# Mutating a minibinder against a Streptomyces Fic toxin

The starting design was a 63-residue minibinder that lay against its target with two helices and an N-terminal loop. The target was the toxin component of a Fic family toxin-antitoxin system from Streptomyces, possibly just one domain of it. All structures and binding outcomes described here were predicted by computer, and none was measured.

Target sequence: MELPQLLTVAETLPRDPQIDDLGILTAACDRAFAVALEREVYPTLRYKAAALLEQLARHDALEHSNLQFAWLAVCEFARLNGYRLDAEPKDARDLVVGIRAYEVDVRDAARAISSWWEPVG

Starting binder sequence: PPRFRISFAELKDIIERIMEGARRGEPARISTAEPLTEFEAEQIRAWAESQGLRRYVEFERPQ

Backbone model:
């Protein structure tokens, strides 16, 4: 997922939140595809999705609706890669709230995302 | 008030023009209906720097 695709997700948000920090959006994209010592830091799509979700849930890039934005961004990331997240809305909300509260780390998030990760088609 | 005044659509267009300019080896000449604030311009420059695209960003001034 690149920055223009993330901005397209932000356009869908109700009440038109404004950007507070473009750098947070940039960092989220860069983190998901980070490489260290010539190896991907997040080696699977589901771990990349978890990293993206964690970054956007814990850092307010937008004036408001950051948690909804974080979830929609991960849904779009999955869609762009041929998958969907089959999560009940309450379970999705609980995950994102838990991440923001530092109760759920990236590994826990990846496990939850993996349980919902379904191929389209 | 929000520090970004431009819409998501305008910002996306600016970003895409810079990326396209880089593919062509030519700076993107960024012009908007109203001048970008210093904050907006700095944020876009910082993004471009982080992507190695700084030299492809030119902001046009109002005439």
């Amino acid at each position: 997922m690149e920055l223009p695709q993330l901005l397209t997700v932000a356009e869908t948000l109700p009440r038109d939140p404004q950007i507070d920090d473009l750098g947070i959006l940039t960092a989220a994209c860069d983190r998901a595809f980070a490489v260290a010592l010539e190896r991907e830091v997040y080696p699977t799509l589901r771990y990349k999705a978890a990293a993206l979700l964690e970054q956007l849930a814990r850092h307010d890039a937008l004036e408001h609706s950051n948690l909804q934005f974080a979830w929609l961004a991960v849904c779009e990331f999955a869609r762009l890669n041929g998958y969907r997240l089959d999560a009940e809305p309450k379970d999705a909300r609980d995950l994102v709230v838990g991440i923001r509260a530092y109760e759920v780390d990236v590994r826990d998030a990846a496990r939850a995302i993996s349980s919902w990760w379904e191929p389209v088609g | 008030p929000p520090r970004f005044r431009i819409s998501f659509a305008e910002l996306k267009d600016i970003i895409e023009r810079i990326m396209e300019g880089a593919r062509r080896g030519e700076p993107a000449r960024i012009s908007t209906a109203e001048p970008l604030t210093e904050f907006e311009a700095e944020q876009i420059r910082a993004w471009a720097e982080s992507q190695g695209l700084r030299r492809y960003v030119e902001f046009e001034r109002p005439q």

In the binder's first helix, Phe8 rested on target Ala10, Glu11, Pro17, Ile19 and Leu62, while binder Ala9, Leu11, Lys12, Ile15, Glu16 and Met19 lined the target's helical stretch from Leu3 to Glu11. In the second helix, Gln43 met target Leu22, Trp47 covered target Leu3 and Thr26, and Gln51 hydrogen-bonded to target Asp30. From the binder's loop, Pro2 touched target Gln18, and Phe4 lay on target Ile19 and Leu22.

Each new design was compared with the working design, the best one found up to that point.

## Arginine in place of Phe8

Arginine in place of Phe8 probably left the binder holding the target less tightly, according to the prediction. The arginine formed a salt bridge with target Asp16 and a hydrogen bond to the backbone of target Pro17, but gave up the ring's packing on Ala10, Pro17 and Leu62. Polar bonds apparently could not repay the loss of cover on this largely nonpolar patch, and Phe8 stayed.

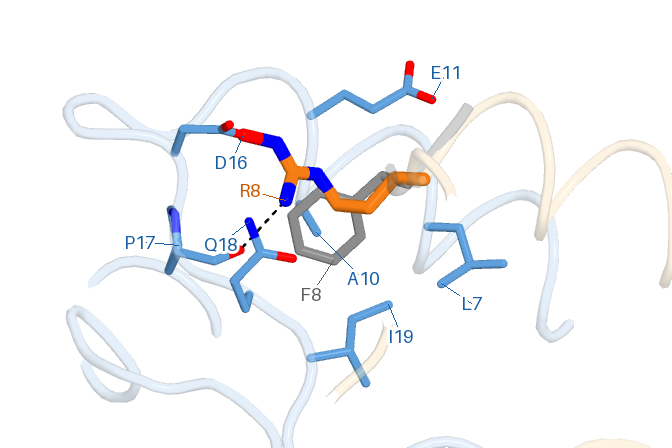
Arginine (orange) in place of Phe8 (gray), with target residues in blue, including Glu11, Asp16, Pro17 and Ile19. The close-ups each come from a single predicted structure, whose polar contacts are dashed; the text goes by what most predictions agree on, which may be fewer bonds.

## Leucine in place of Ile15

All told, the design with leucine in place of Ile15 was predicted to bind more weakly. Isoleucine had reached target Leu3 and Pro4 from the first helix, whereas leucine reached only Leu3, and the contacts of binder Phe8 and Lys12 shifted. The two side chains are equal in size, so the position of the branch likely mattered. Isoleucine was retained.

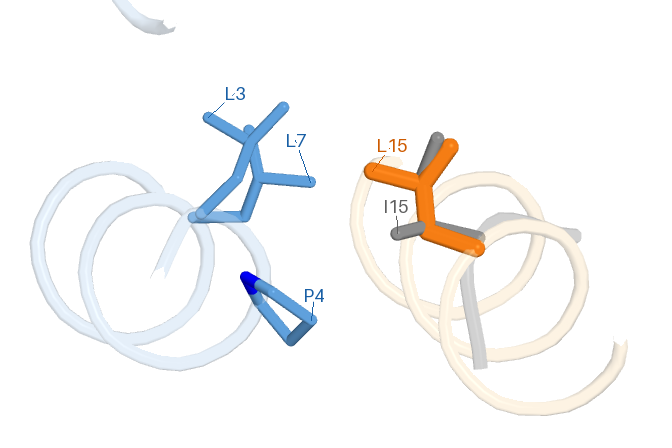
Leucine in place of Ile15, beside target Leu3, Pro4 and Leu7.

## Histidine in place of Arg3

The computed result for histidine in place of Arg3 was tighter binding. The arginine, in the N-terminal loop, had made no lasting contact, while histidine grazed target Gln18, Ile19 and Asp20. A compact ring may settle against this target loop more easily than a long, flexible chain, though such light contacts explain little. This became the working design.

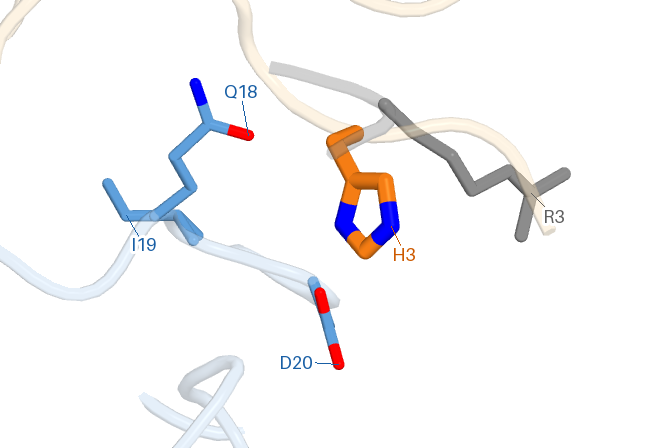
Histidine in place of Arg3, near target Gln18, Ile19 and Asp20.

## Aspartate in place of Glu49

Aspartate in place of Glu49 seemed to leave predicted affinity about where it was. Neither side chain at this second-helix position engaged the target, and the negative charge was conserved. The mutation was not carried forward.

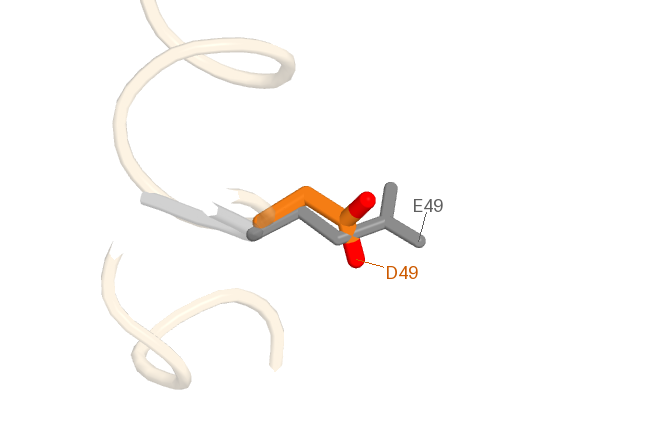
Aspartate in place of Glu49, with no target residue near enough to draw.

## Isoleucine in place of Phe8

The upshot of isoleucine in place of Phe8 was improved binding in the model. Isoleucine kept the contacts with target Ala10, Glu11 and Ile19, released Pro17 and Leu62, and added Leu7. A smaller nonpolar side chain may have fitted more comfortably against the target helix. Ile8 joined His3 in the working design.

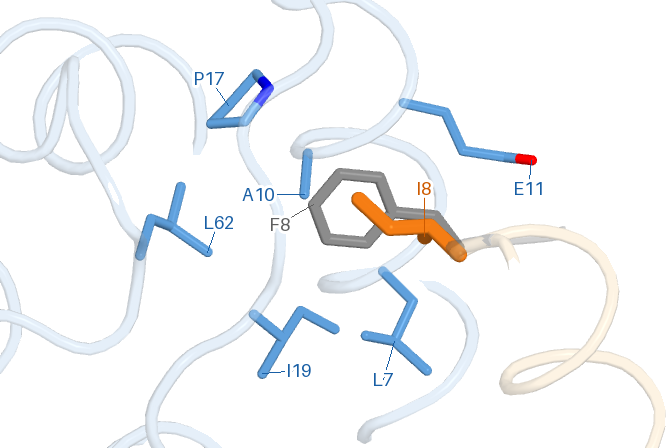
Isoleucine in place of Phe8, among target Leu7, Ala10, Glu11, Pro17, Ile19 and Leu62.

## Alanine in place of His3 and lysine in place of Ile44

Alanine in place of His3, with lysine in place of Ile44, probably left the binder far more loosely bound, as modelled. His3 had rested on target Gln18, and Ile44, in the second helix, had brushed target Leu22. No reliable placement emerged for the mutant. Losing the ring or putting a charge at a nonpolar position could each have been responsible, and both mutations were dropped.

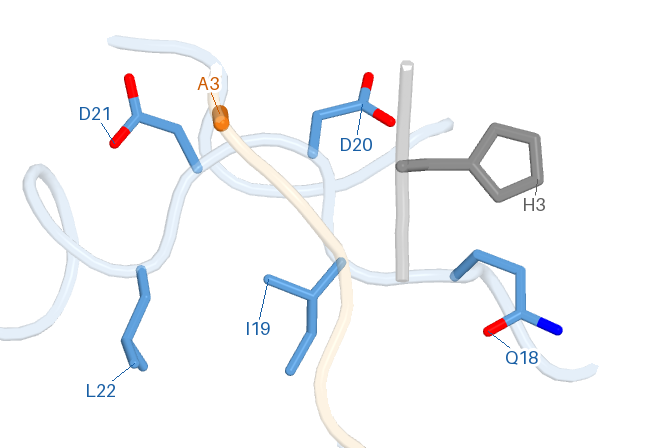
Alanine in place of His3, overlaid on the earlier design's pose beside target Gln18 through Leu22.

## Threonine in place of Phe4

Overall, the design with threonine in place of Phe4 was expected to bind much more weakly. In the working design, Phe4 lay on target Ile19 and Leu22 and shared a backbone-to-backbone hydrogen bond with Ile19. Threonine held none of these, and binder Trp47 also lost a contact with target Leu22. The phenyl ring appeared to anchor the loop, and it was kept.

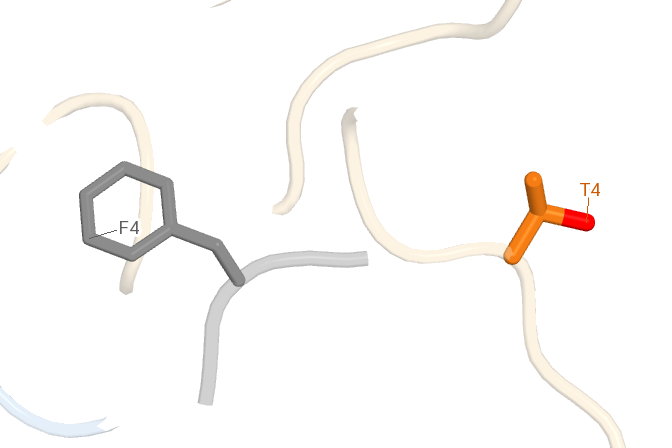
Threonine in place of Phe4, with the old binder overlaid on the new pose and no target residue within drawing range.

## Arginine in place of Gln43

For arginine in place of Gln43, the computation gave far weaker binding. Glutamine had pressed against target Leu22 and hydrogen-bonded to its backbone, but arginine only skimmed that residue. Binder Phe4 also lost its backbone bond, and binder Trp47 its contact with target Leu22, suggesting that the longer, charged chain unsettled the surrounding interface. Gln43 remained.

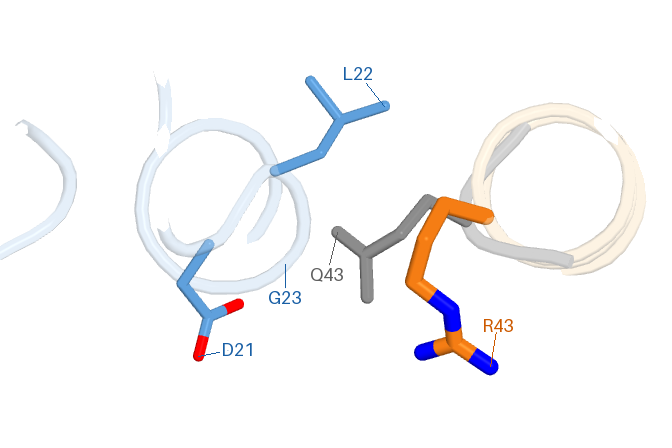
Arginine in place of Gln43, next to target Asp21, Leu22 and Gly23.

## Methionine in place of Lys12

Methionine in place of Lys12 seemed to diminish predicted affinity sharply. Methionine preserved the packing on target Pro4 and Leu7 and touched Thr8, but could not replace lysine's hydrogen bond to Thr8 or its salt bridge with Glu11. The backbone of binder Ala9 also lost its hydrogen bond to target Glu11. Lysine's charged tip seemingly supplied something that packing alone could not, and the mutation was rejected.

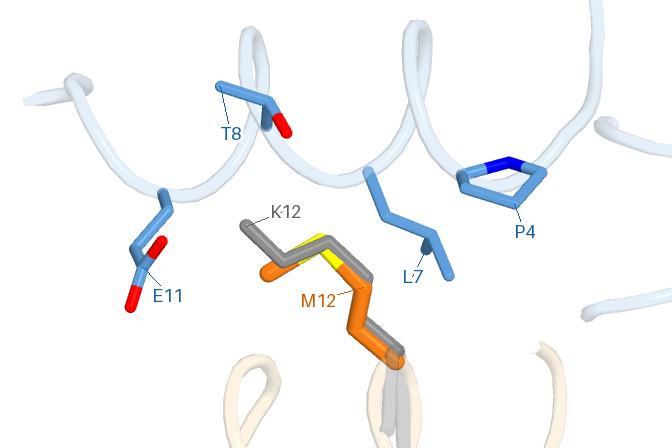
Methionine in place of Lys12, facing target Pro4, Leu7, Thr8 and Glu11.

## Phenylalanine in place of Ile6

The bottom line on phenylalanine in place of Ile6 was poorer predicted binding. Both side chains made only glancing contact with target Gln18, so the direct contacts of this loop position did not explain the result. The hydrogen bond between binder Ala9 and target Glu11 disappeared, perhaps because the bulkier ring nudged the first helix. Ile6 stayed.

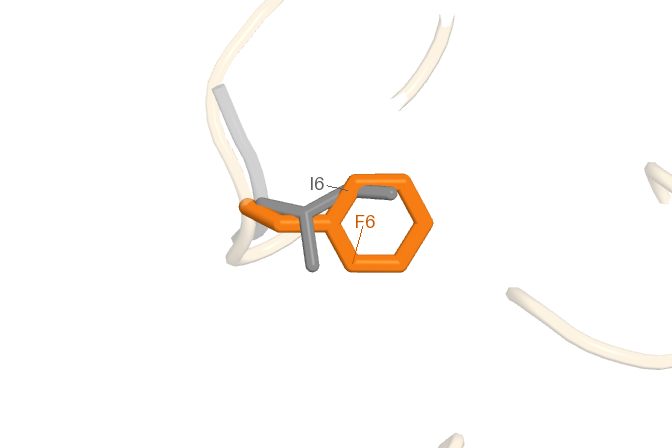
Phenylalanine in place of Ile6, with no target residue close enough to show.

## Proline in place of Ile8 and isoleucine in place of Pro27

Proline in place of Ile8, together with isoleucine in place of Pro27, probably tightened binding, by the model's estimate. Pro8 still met target Ala10, Glu11 and Ile19, though no longer Leu7. Binder Ala9 now packed against target Glu11, while binder Lys12 lost its salt bridge to that residue. Position 27, in a binder loop, had no persistent target contact before or after.

Proline is often well tolerated near the beginning of a helix and may have stiffened this one, but neither mutation was tested alone, so neither could take the credit. Both entered the working design.

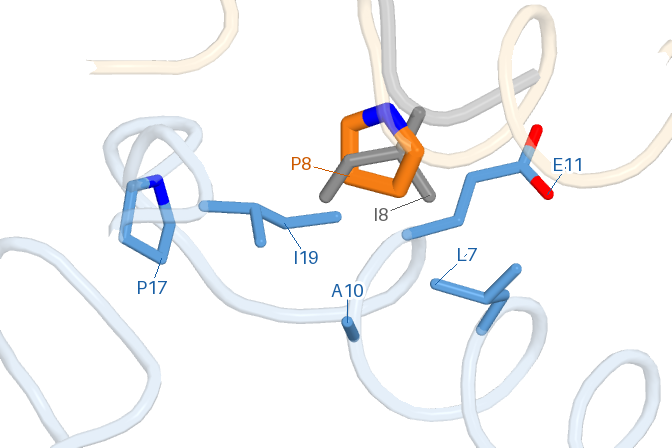
Proline in place of Ile8, with target Leu7, Ala10, Glu11, Pro17 and Ile19.

## Leucine in place of Phe59 and proline in place of Arg61

On balance, the design with leucine in place of Phe59 and proline in place of Arg61 was predicted to bind much as before. These positions, in the binder's second strand and the following loop, made no sustained target contact in either design. Neither mutation was adopted.

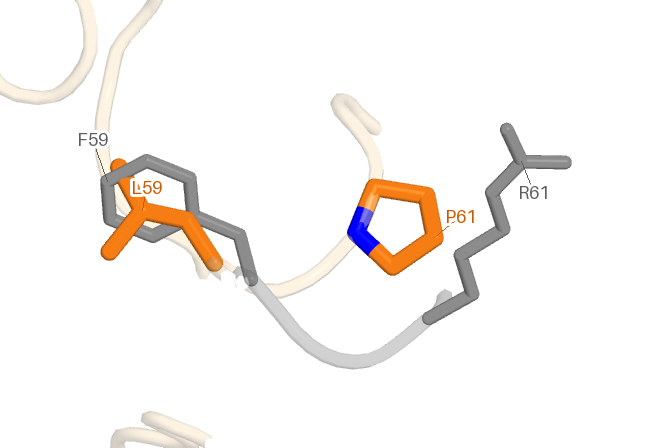
Leucine in place of Phe59 and proline in place of Arg61, with no target residue near enough to appear.

## Phenylalanine in place of Pro8 and valine in place of Ile15

With phenylalanine in place of Pro8 and valine in place of Ile15, computed binding was much weaker. Phe8 regained target Pro17 and Leu62, and Val15 still touched target Leu3 and Pro4. At target Glu11, the salt bridge from binder Lys12 returned and the packing from binder Ala9 vanished.

These contacts did not explain so large a decline. Phenylalanine had already trailed isoleucine at position 8, and the shorter valine may have packed less snugly, but their effects could not be separated. The working design was unchanged.

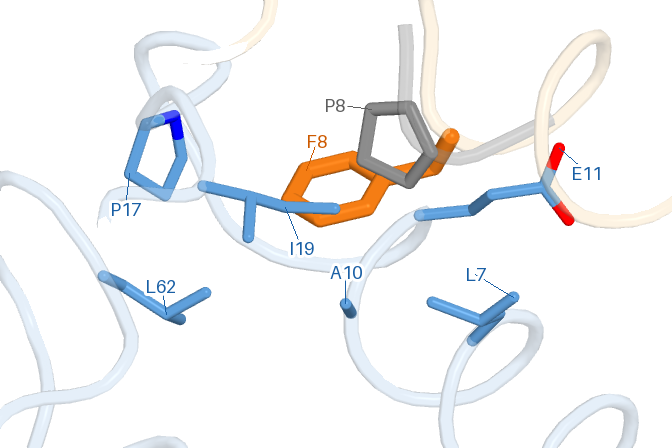
Phenylalanine in place of Pro8, among target Leu7, Ala10, Glu11, Pro17, Ile19 and Leu62.

## Leucine in place of Trp47

Leucine in place of Trp47 appeared to reduce modelled affinity greatly. Tryptophan's broad ring had spanned target Leu3, Leu22 and Thr26, and without it the binder could not be placed with confidence. Leucine is also hydrophobic but was presumably too small to bridge these residues. Trp47 was kept.

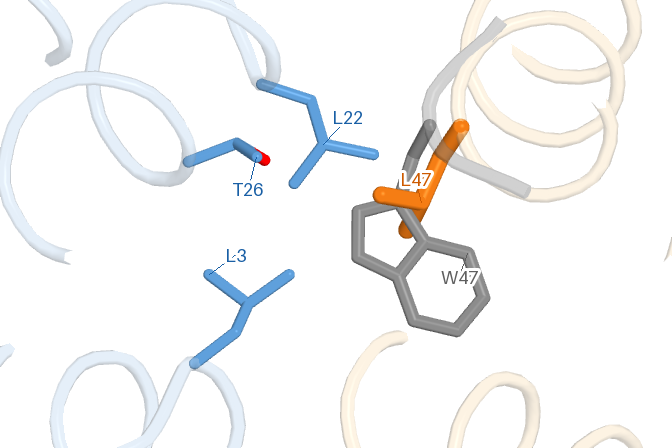
Leucine in place of Trp47, with target Leu3, Leu22 and Thr26.

## Tyrosine in place of Phe4

The net result of tyrosine in place of Phe4 was far poorer predicted binding. Tyrosine lost the packing on target Ile19 and Leu22 along with the backbone bond to Ile19. The pose also changed: binder His3 left target Gln18, binder Ser7 formed a backbone hydrogen bond there, and binder Leu11 reached target Ile19 and Leu22. Taken with the threonine result, this suggested that the site favored a large side chain without a polar hydroxyl. Phe4 again stayed.

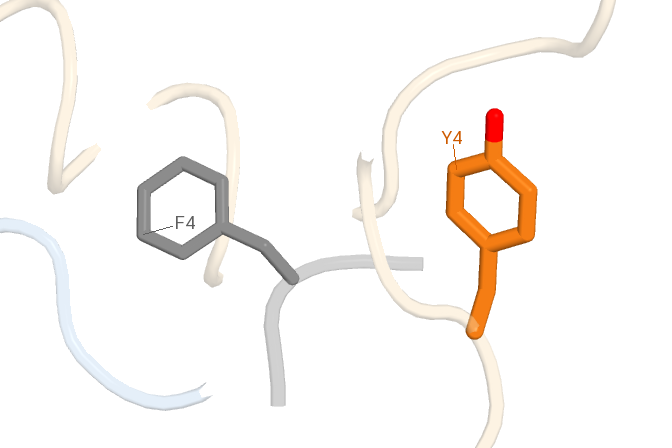
Tyrosine in place of Phe4, with the old binder superimposed on the new pose and no target residue close enough to draw.

## Isoleucine in place of Lys12 and methionine in place of Gln43

Isoleucine in place of Lys12, with methionine in place of Gln43, probably left the binder attached far less tightly, the prediction indicated. No dependable pose was found. Lysine had hydrogen-bonded to target Thr8 and glutamine to the backbone of target Leu22, and the nonpolar replacements were ill equipped for either role. Either loss could have contributed, and the pair was discarded.

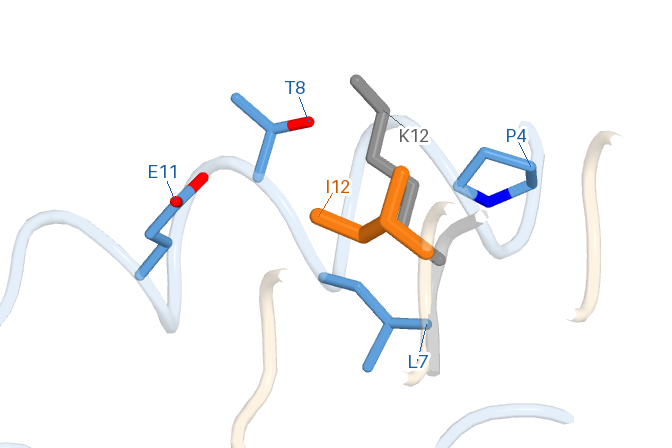
Isoleucine in place of Lys12, with target Pro4, Leu7, Thr8 and Glu11.

## Lysine in place of Glu16 and leucine in place of Gln51

All told, the design with lysine in place of Glu16 and leucine in place of Gln51 bound far more weakly in the model. Lys16 kept the contact with target Pro4, and binder Lys12 recovered its salt bridge, but Leu51 lost glutamine's hydrogen bond to target Asp30. That loss was a plausible cause, although the charge reversal at position 16 could also have mattered. Neither mutation was kept.

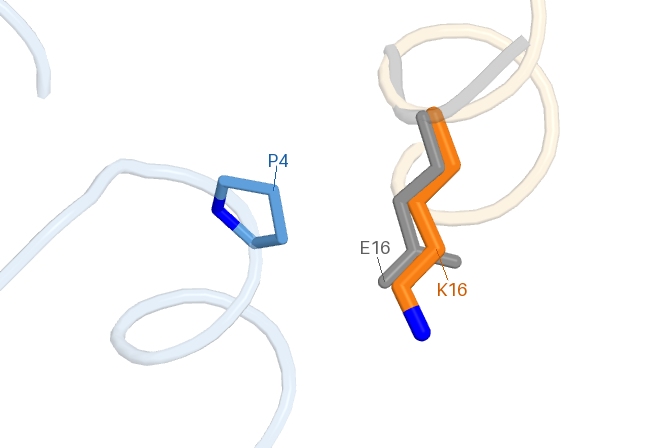
Lysine in place of Glu16, beside target Pro4.

## Tyrosine in place of Leu11

The calculation for tyrosine in place of Leu11 gave much weaker binding. Leucine had rested on target Leu7 from the first helix, and the mutant had no trustworthy pose. A larger ring with a polar tip may have crowded this nonpolar contact. Leu11 was retained.

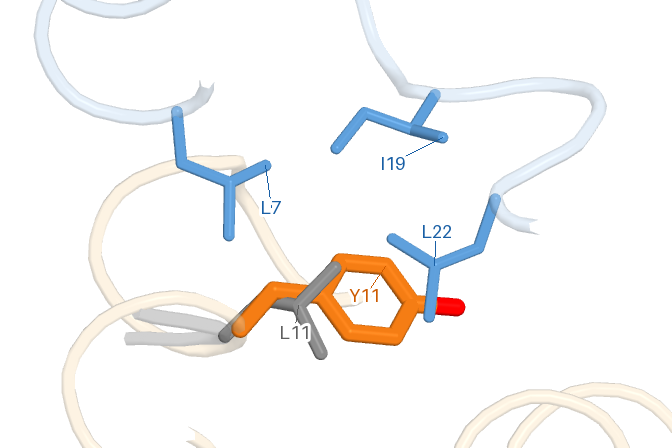
Tyrosine in place of Leu11, near target Leu7, Ile19 and Leu22.

## The final design

The best design carried histidine in place of Arg3, proline in place of Phe8 and isoleucine in place of Pro27. It was predicted to bind far better than the starting design, with a confidently modelled interface in which His3 lay against target Gln18 and Glu63 and hydrogen-bonded to target Asp20.

Final binder sequence: PPHFRISPAELKDIIERIMEGARRGEIARISTAEPLTEFEAEQIRAWAESQGLRRYVEFERPQ

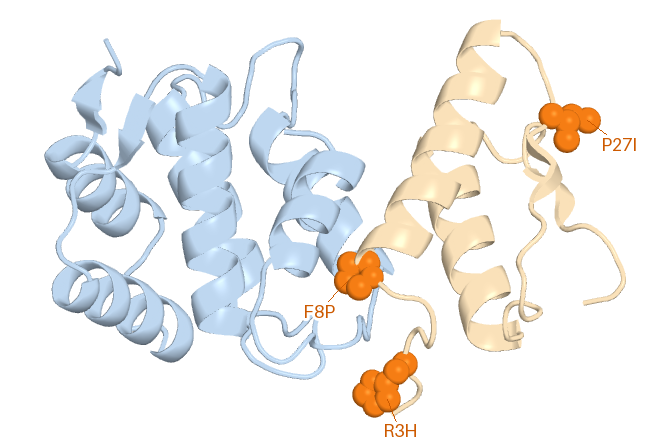
The final complex, with the target in pale blue, the binder in pale orange and the side chains that differ from the start as orange spheres.

## What this target wants from a binder

The predictions favored closely fitted nonpolar side chains on the binder: Phe4 on target Ile19 and Leu22, Leu11 on target Leu7, Ile15 on target Leu3 and Pro4, and Trp47 across target Leu3, Leu22 and Thr26. Binder position 8 did best with a compact nonpolar residue, either isoleucine or, in company with Ile27, proline.

Around this core, they favored polar binder residues able to form hydrogen bonds: His3 to target Asp20, Lys12 to target Thr8, Gln43 to the backbone of target Leu22 and, less certainly, Gln51 to target Asp30.

They argued against hydroxyl-bearing residues at binder positions 4 and 11, phenylalanine at 6, arginine at 8 or 43, a nonpolar residue at 12, leucine at 15 and a smaller side chain at 47. An added salt bridge was no guarantee of tighter predicted binding, and the mutations at binder positions 49, 59 and 61, outside the interface, made little difference.